Reading a nanobody interface on secreted frizzled-related protein 3

The target is the NTR domain of human secreted frizzled-related protein 3: CKCKPIRATQKTYFRNNYNYVIRAKVKEIKTKCHDVTAVVEVKEILKSSLVNIPRDTVNLYTSSGCLCPPLNVNEEYIIMGYEDEERSRLLLVEGSIAEKWKDRLGKKVKRWDMKLRHLGL

The starting binder is a nanobody of 124 residues: QVQLVETGGGLVQPGGSLRLSCTASGFTVREYFMNWVRQAPGKGLEWLSGIRPFSTRTSYADSVKGRFTISRDNAKNTLYLQMNSLQPDDTAVYFCARGDNFGVGRDVGDFDYWGQGTQVTVSS

The site includes a polar stretch of the target from R15 to N19, a run from Y82 to R87 with four consecutive acidic residues, and hydrophobic side chains such as L50, L91 and V93. Every structure and binding outcome here is predicted, and none is measured.

Each candidate is compared with the baseline, the best design so far. Edits are always in the nanobody, whose binding loops are CDR1, CDR2 and CDR3. Numbering runs sequentially along each chain and follows no antibody scheme.

Would the nanobody bind better or worse after F to R at position 54, in CDR2? Far better, by prediction, and this becomes the baseline. The start has no reliable placement on the target, whereas R54 rests against target D84 and L91 and makes a backbone-to-backbone hydrogen bond with target E85. A positive side chain plausibly suits this acidic stretch.

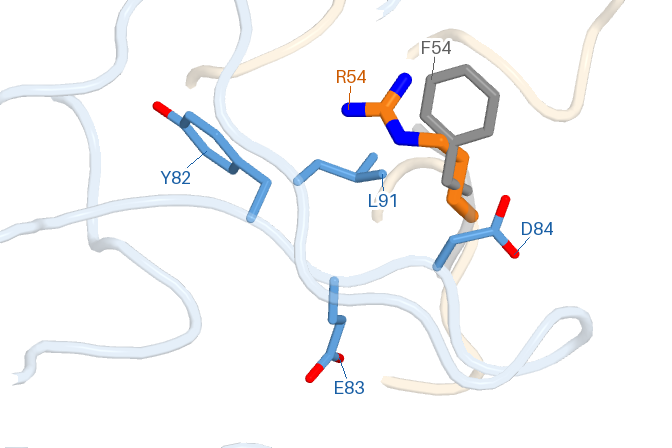
F to R at position 54, with the old side chain gray, the new one orange, and target Y82, E83, D84 and L91 blue. Only one of the repeated predictions is pictured each time, with dashes for its possible hydrogen bonds; the text goes by what most predictions agree on, which may be fewer bonds.

Does the candidate with S to H at position 55, in CDR2, bind less well than the baseline? Yes, it is predicted to bind far less well. S55 sits against target E83 and hydrogen-bonds to it, but with histidine the complex becomes uncertain. The ring may be too bulky for a spot that fits a small hydroxyl.

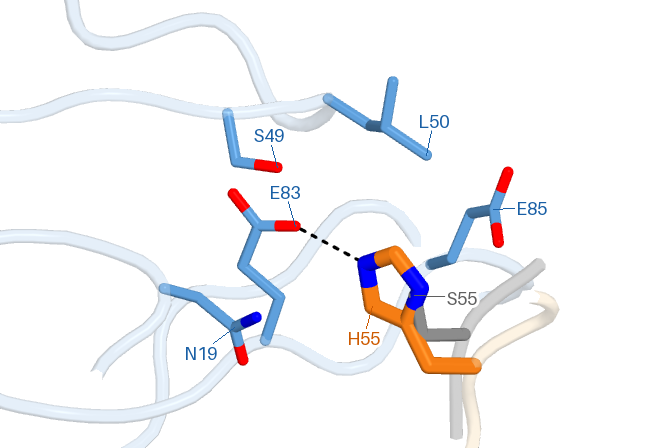
S to H at position 55, with target N19, S49, L50, E83 and E85.

Does R to L at position 52 in CDR2, together with F to L at position 102 in CDR3, leave binding unchanged? Probably not, as predicted binding seems to fall. R52 hydrogen-bonds to the backbone of target N17, while L52 only grazes target N19. F102 lies against target N16, Y82, E94 and G95, of which L102 keeps only Y82. Either loss could matter.

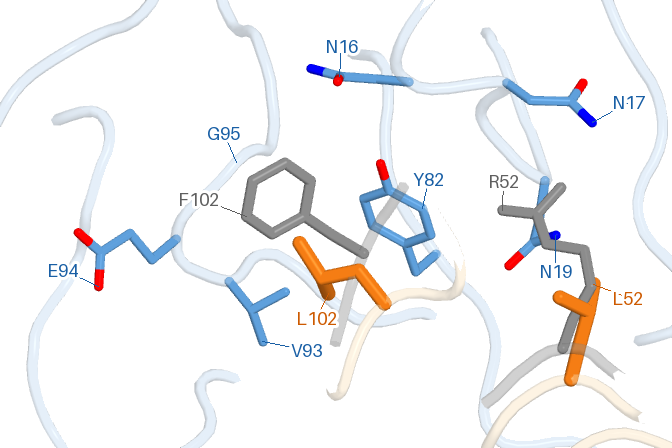
R to L at position 52 and F to L at position 102, with target N16, N17, N19, Y82 and E94.

Suppose we skip the candidate with P to N at position 53 in CDR2 and V to S at position 104 in CDR3. Would we miss a better binder? No, modelled binding declines sharply. In the baseline, P53 brushes target E83 and V104 leans on target N17; the candidate finds no convincing placement. Proline's rigidity or valine's packing may be needed, but the pair cannot tell us which.

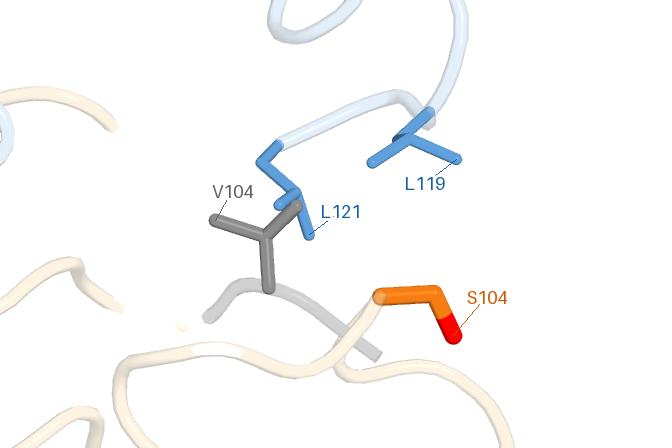
V to S at position 104, with the old binder laid onto the new pose and target L119 and L121 drawn.

Would binding be better or worse after R to K at position 30, in CDR1, and R to V at position 54? Far worse, the prediction says, with no dependable pose. R30 forms salt bridges with target D84 and E86, and R54 lies along target D84 and L91. Lysine keeps its position's charge while valine gives up both charge and reach, though neither edit is tested alone.

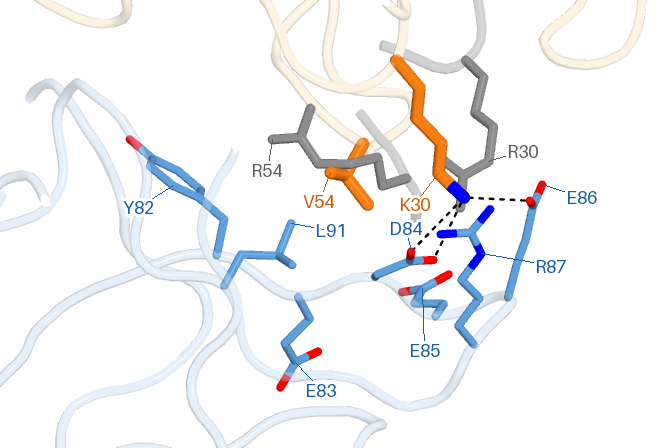
R to K at position 30 and R to V at position 54, with target D84, E85, E86, R87 and L91.

Does the candidate with R to S at position 52 bind less well than the baseline? Yes, it is expected to bind far less well. The nanobody can no longer be placed reliably. Serine can donate a hydrogen bond, but it is presumably too short to reach the backbone of target N17 as arginine does.

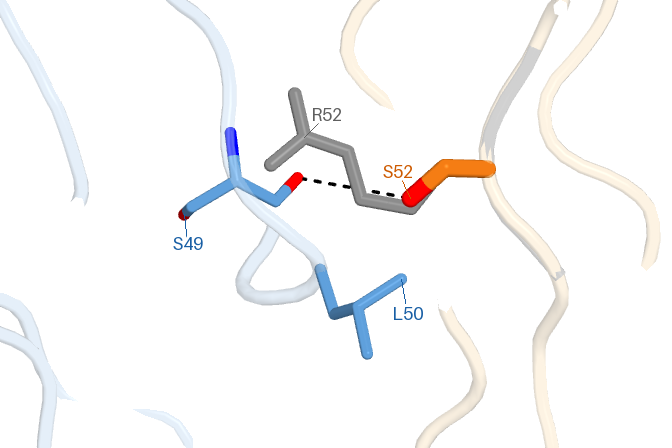
R to S at position 52, with the old binder laid onto the new pose and target S49 and L50 drawn.

Does T to S at position 56, in CDR2, leave binding unchanged? No, predicted binding goes up, and S56 joins R54 in the baseline. Both threonine and serine hydrogen-bond to target E85 through backbone and side chain, but serine gives up the packing against it. Threonine's extra methyl group may crowd these bonds, although the contacts alone do not explain the gain.

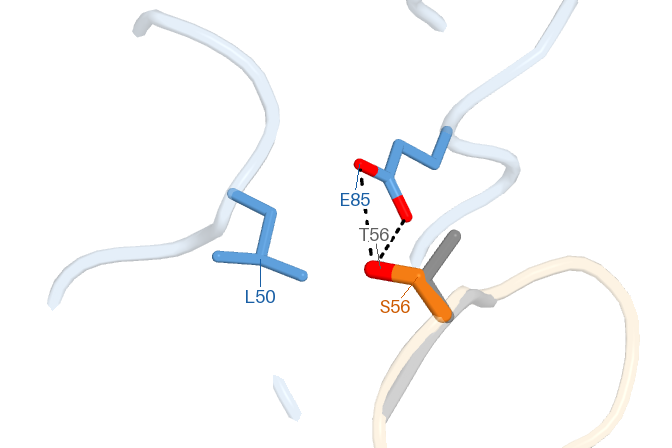
T to S at position 56, with target L50 and E85.

Would passing over R to Y at position 30, combined with R to F at position 54, mean missing a better binder? No, computed binding drops steeply. Both arginines meet target D84, and R30 also pairs with target E86; with two aromatic rings instead, no trustworthy pose emerges. Removing positive charge beside an acidic patch is a likely cause.

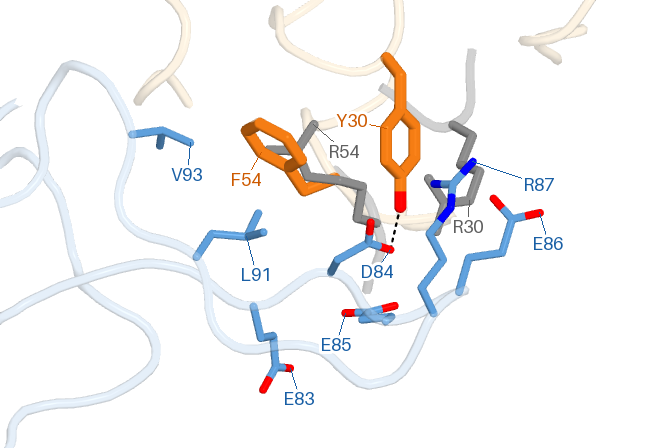
R to Y at position 30 and R to F at position 54, with target D84, E85, E86, R87 and L91.

Would the nanobody bind better or worse after R to T at position 52? Worse, according to the prediction. T52 just brushes target N19 and loses the hydrogen bond to the backbone of target N17. CDR3 picks up contacts with target N16 and G120, but these apparently cannot replace a long hydrogen-bond donor here.

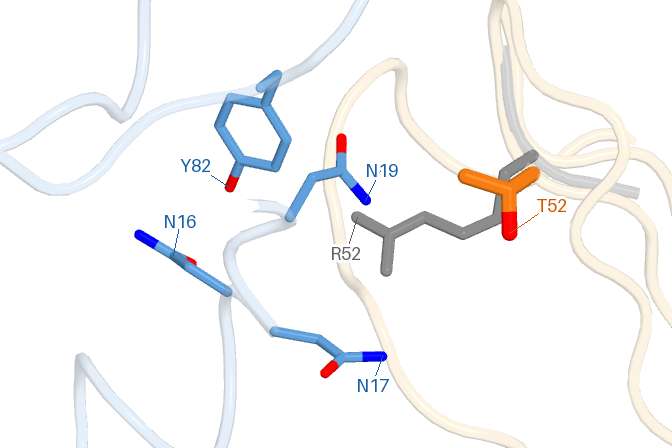
R to T at position 52, with target N16, N17, N19 and Y82.

Does the candidate with R to W at position 57, in CDR2, bind less well than the baseline? Yes, its modelled binding is far weaker. R57 lies against target L50 and E83 and forms a salt bridge with the latter. W57 rests on target N17 instead, and the contacts of binder R52 shift. Tryptophan offers bulk but no charge, which may be why it leaves the acid.

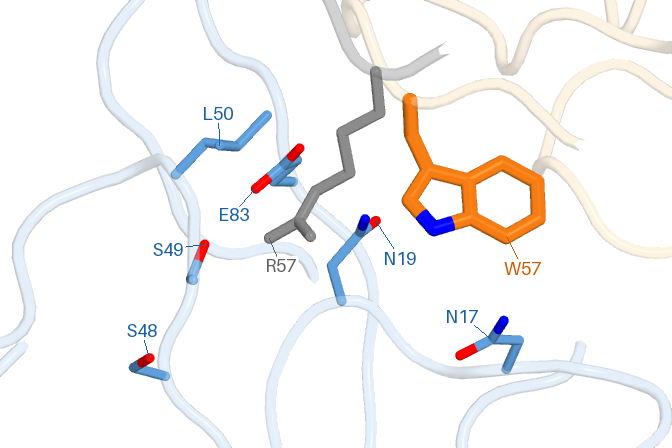
R to W at position 57, with target N17, N19, S48, S49, L50 and E83.

Does R to M at position 57, together with F to I at position 102, leave binding unchanged? No, predicted binding goes down. M57 only skims target N19 and L50, and the salt bridge to target E83 is gone. F102 touches target Y82 and V93 in this baseline, while I102 touches target Y82 and E94. The lost charge is a reasonable suspect, but the lost ring may also count.

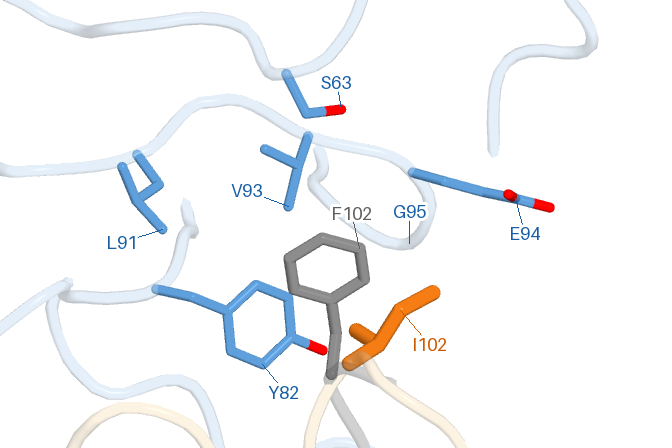
F to I at position 102, with target S63, Y82, L91, V93, E94 and G95.

If we set aside R to H at position 54, do we miss a better binder? No, binding is expected to be far worse. Arginine's fit against target D84 and L91 gives way to an uncertain complex. Histidine is shorter and mostly uncharged at neutral pH, so it is probably a poor substitute beside these acids.

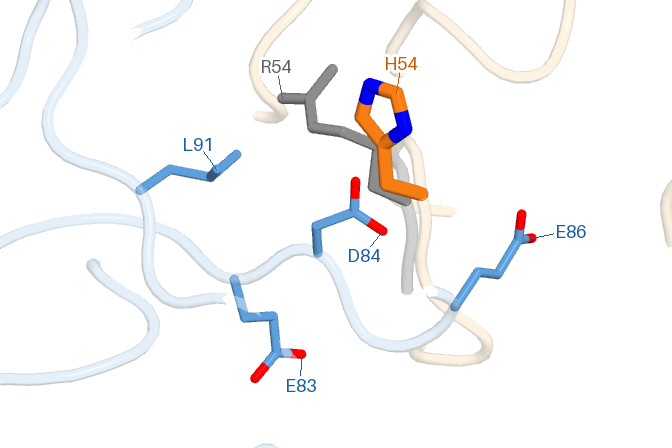
R to H at position 54, with target E83, D84, E86 and L91.

Would binding be better or worse after S to R at position 56? Slightly worse, by prediction. R56 keeps the backbone hydrogen bond to target E85 and trades serine's side-chain bond for packing and a salt bridge with the same residue. The cost of ordering a long, flexible side chain may outweigh that attraction.

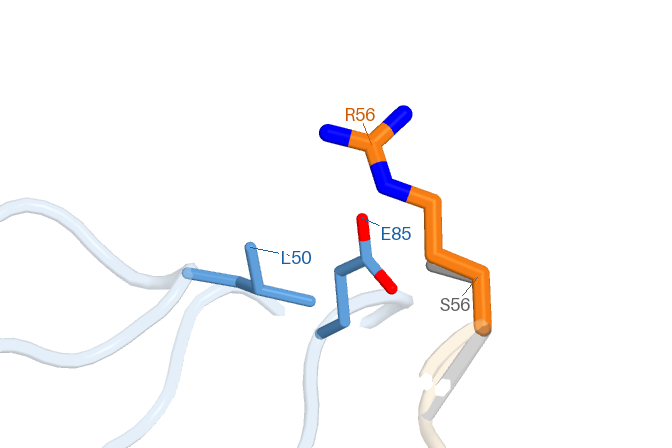
S to R at position 56, with target L50 and E85.

Does the candidate with F to Y at position 102 bind less well than the baseline? No, it is predicted to bind about as well, and the baseline stays. The ring remains on target Y82, exchanges target V93 for E94 and G95, and the residue's backbone gains a hydrogen bond to target Y82. Either aromatic side chain seems to serve.

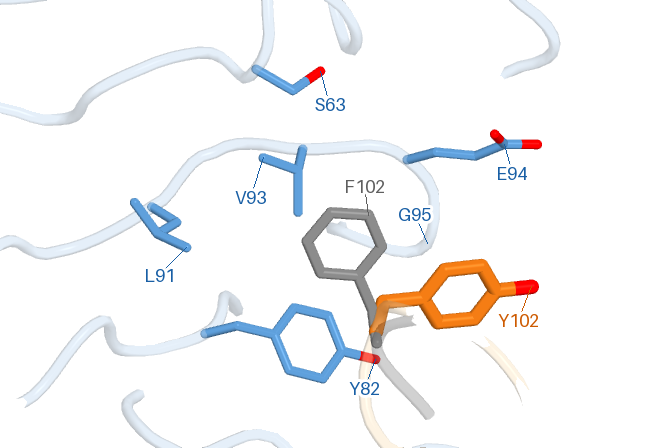
F to Y at position 102, with target S63, Y82, L91, V93, E94 and G95.

Does R to F at position 54, on its own, leave binding unchanged? No, computed binding falls a long way. F54 still touches target D84 and keeps the backbone bond with target E85, while target L91 now meets binder F102 instead. So modest a change in contacts suggests that arginine's charge matters more than its packing.

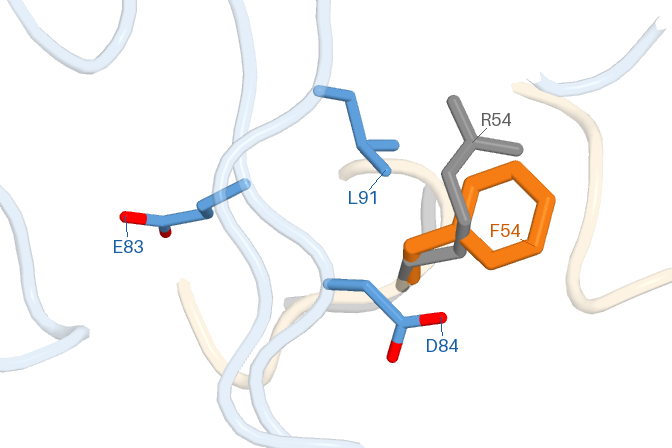
R to F at position 54, with target E83, D84 and L91.

Suppose we drop the candidate with D to R at position 100 and F to Y at position 102, both in CDR3. Would we miss a better binder? Yes, it is predicted to bind better, and both edits enter the baseline. D100 has no lasting contact, whereas R100 hydrogen-bonds to target N16 and lies against target R15 despite their like charges. Y102 keeps the packing on target Y82 and V93. Elsewhere, binder R106 gains a bond to the backbone of target G120, and binder R54 leaves target L91. Since tyrosine alone makes little difference, R100 likely drives the gain, perhaps with its help.

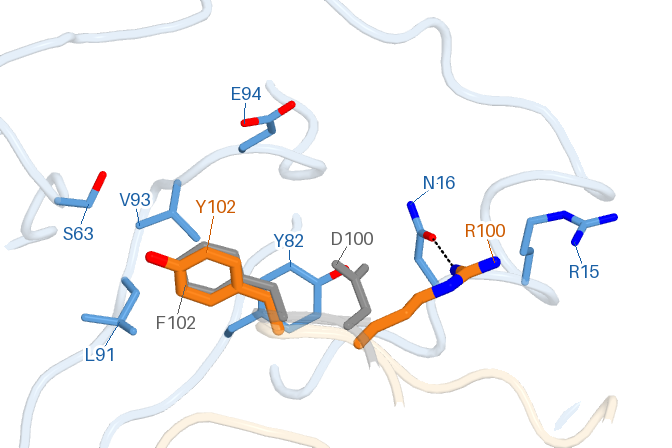
D to R at position 100 and F to Y at position 102, with target R15, N16, Y82 and V93.

Would the nanobody bind better or worse after G to S at position 105 and D to N at position 107, both in CDR3? Worse, as modelled. Neither original residue holds a steady contact, and of the new ones only S105 grazes the target, at R15. The contacts do not explain the decline; altered loop shape is one possibility.

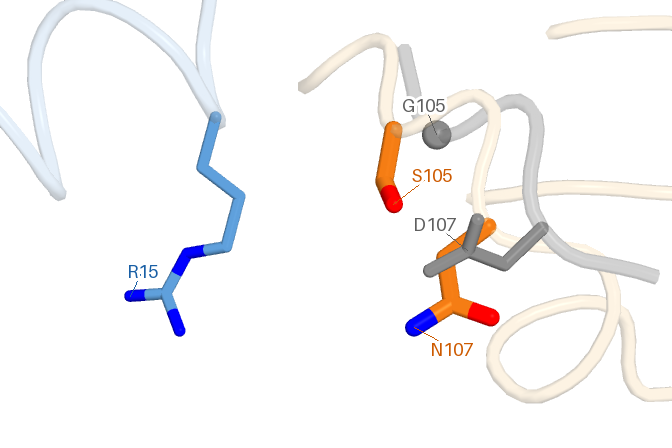
G to S at position 105 and D to N at position 107, with target R15.

Does the candidate with S to T at position 56 bind less well than the baseline? Yes, its predicted binding is weaker. Threonine keeps the hydrogen bonds to target E85 and adds packing there, while binder R106 loses its bond to target G120. This agrees with the earlier comparison and suggests that branching close to the backbone fits poorly here.

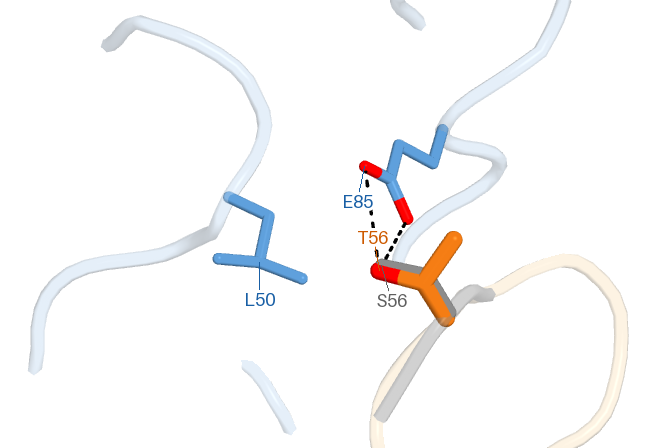
S to T at position 56, with target L50 and E85.

Does D to N at position 107, on its own, leave binding unchanged? No, expected binding goes down. Neither side chain touches the target steadily, yet binder R57 and R106 lose their hydrogen bonds to the target backbone at S48 and G120, respectively, and binder Y102 shifts its packing. D107 may help arrange the binding loops from within.

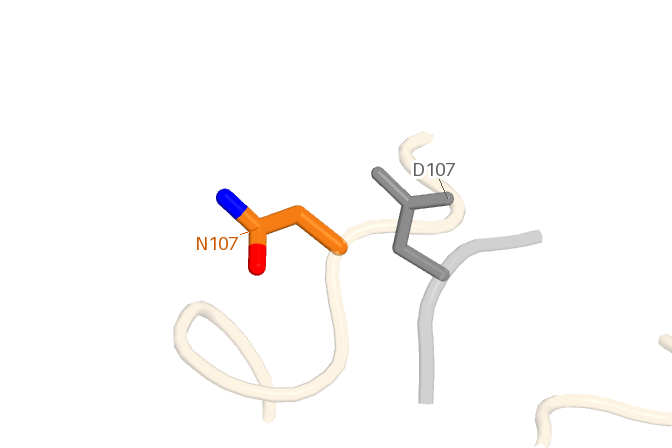
D to N at position 107, with no target residue close enough to be drawn.

The best design overall carries F to R at position 54, T to S at position 56, D to R at position 100 and F to Y at position 102. It is predicted to bind far better than the start, with moderate confidence in the modelled interface.

Its sequence is: QVQLVETGGGLVQPGGSLRLSCTASGFTVREYFMNWVRQAPGKGLEWLSGIRPRSSRTSYADSVKGRFTISRDNAKNTLYLQMNSLQPDDTAVYFCARGRNYGVGRDVGDFDYWGQGTQVTVSS

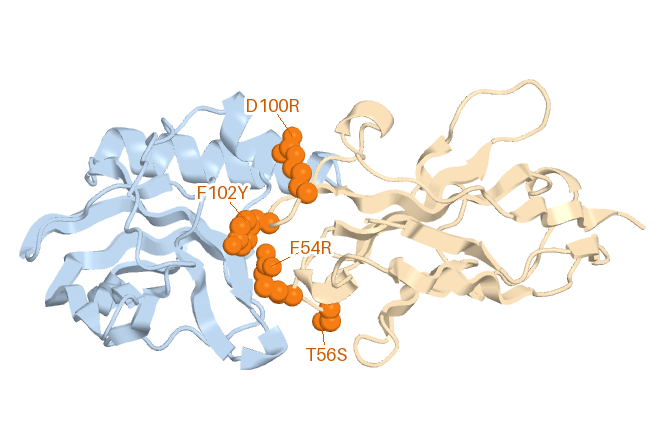
The whole final complex, with the target pale blue, the binder pale orange and the side chains that differ from the start as orange spheres.

What, then, does this target want from a binder? The predictions favor arginines around the target's acidic run from E83 to E86. Binder R54 has the strongest support, R57 pairs with target E83, and R30, never edited alone, pairs with target D84 and E86. Small hydroxyl side chains suit positions 55 and 56, where serines hydrogen-bond to target E83 and E85. Along the target's polar stretch, the predictions favor long hydrogen-bond donors, with binder R52 reaching target N17 and binder R100 reaching target N16. An aromatic ring at position 102, either F or Y, covers target Y82.

The same predictions advise against neutral replacements at positions 54 and 57, short side chains at 52, histidine at 55, threonine at 56 and asparagine in place of binder D107, even though that residue makes no steady contact. An added salt bridge need not help either, as arginine at 56 shows. Positive charge is favored where a long side chain fits, with small polar residues in between.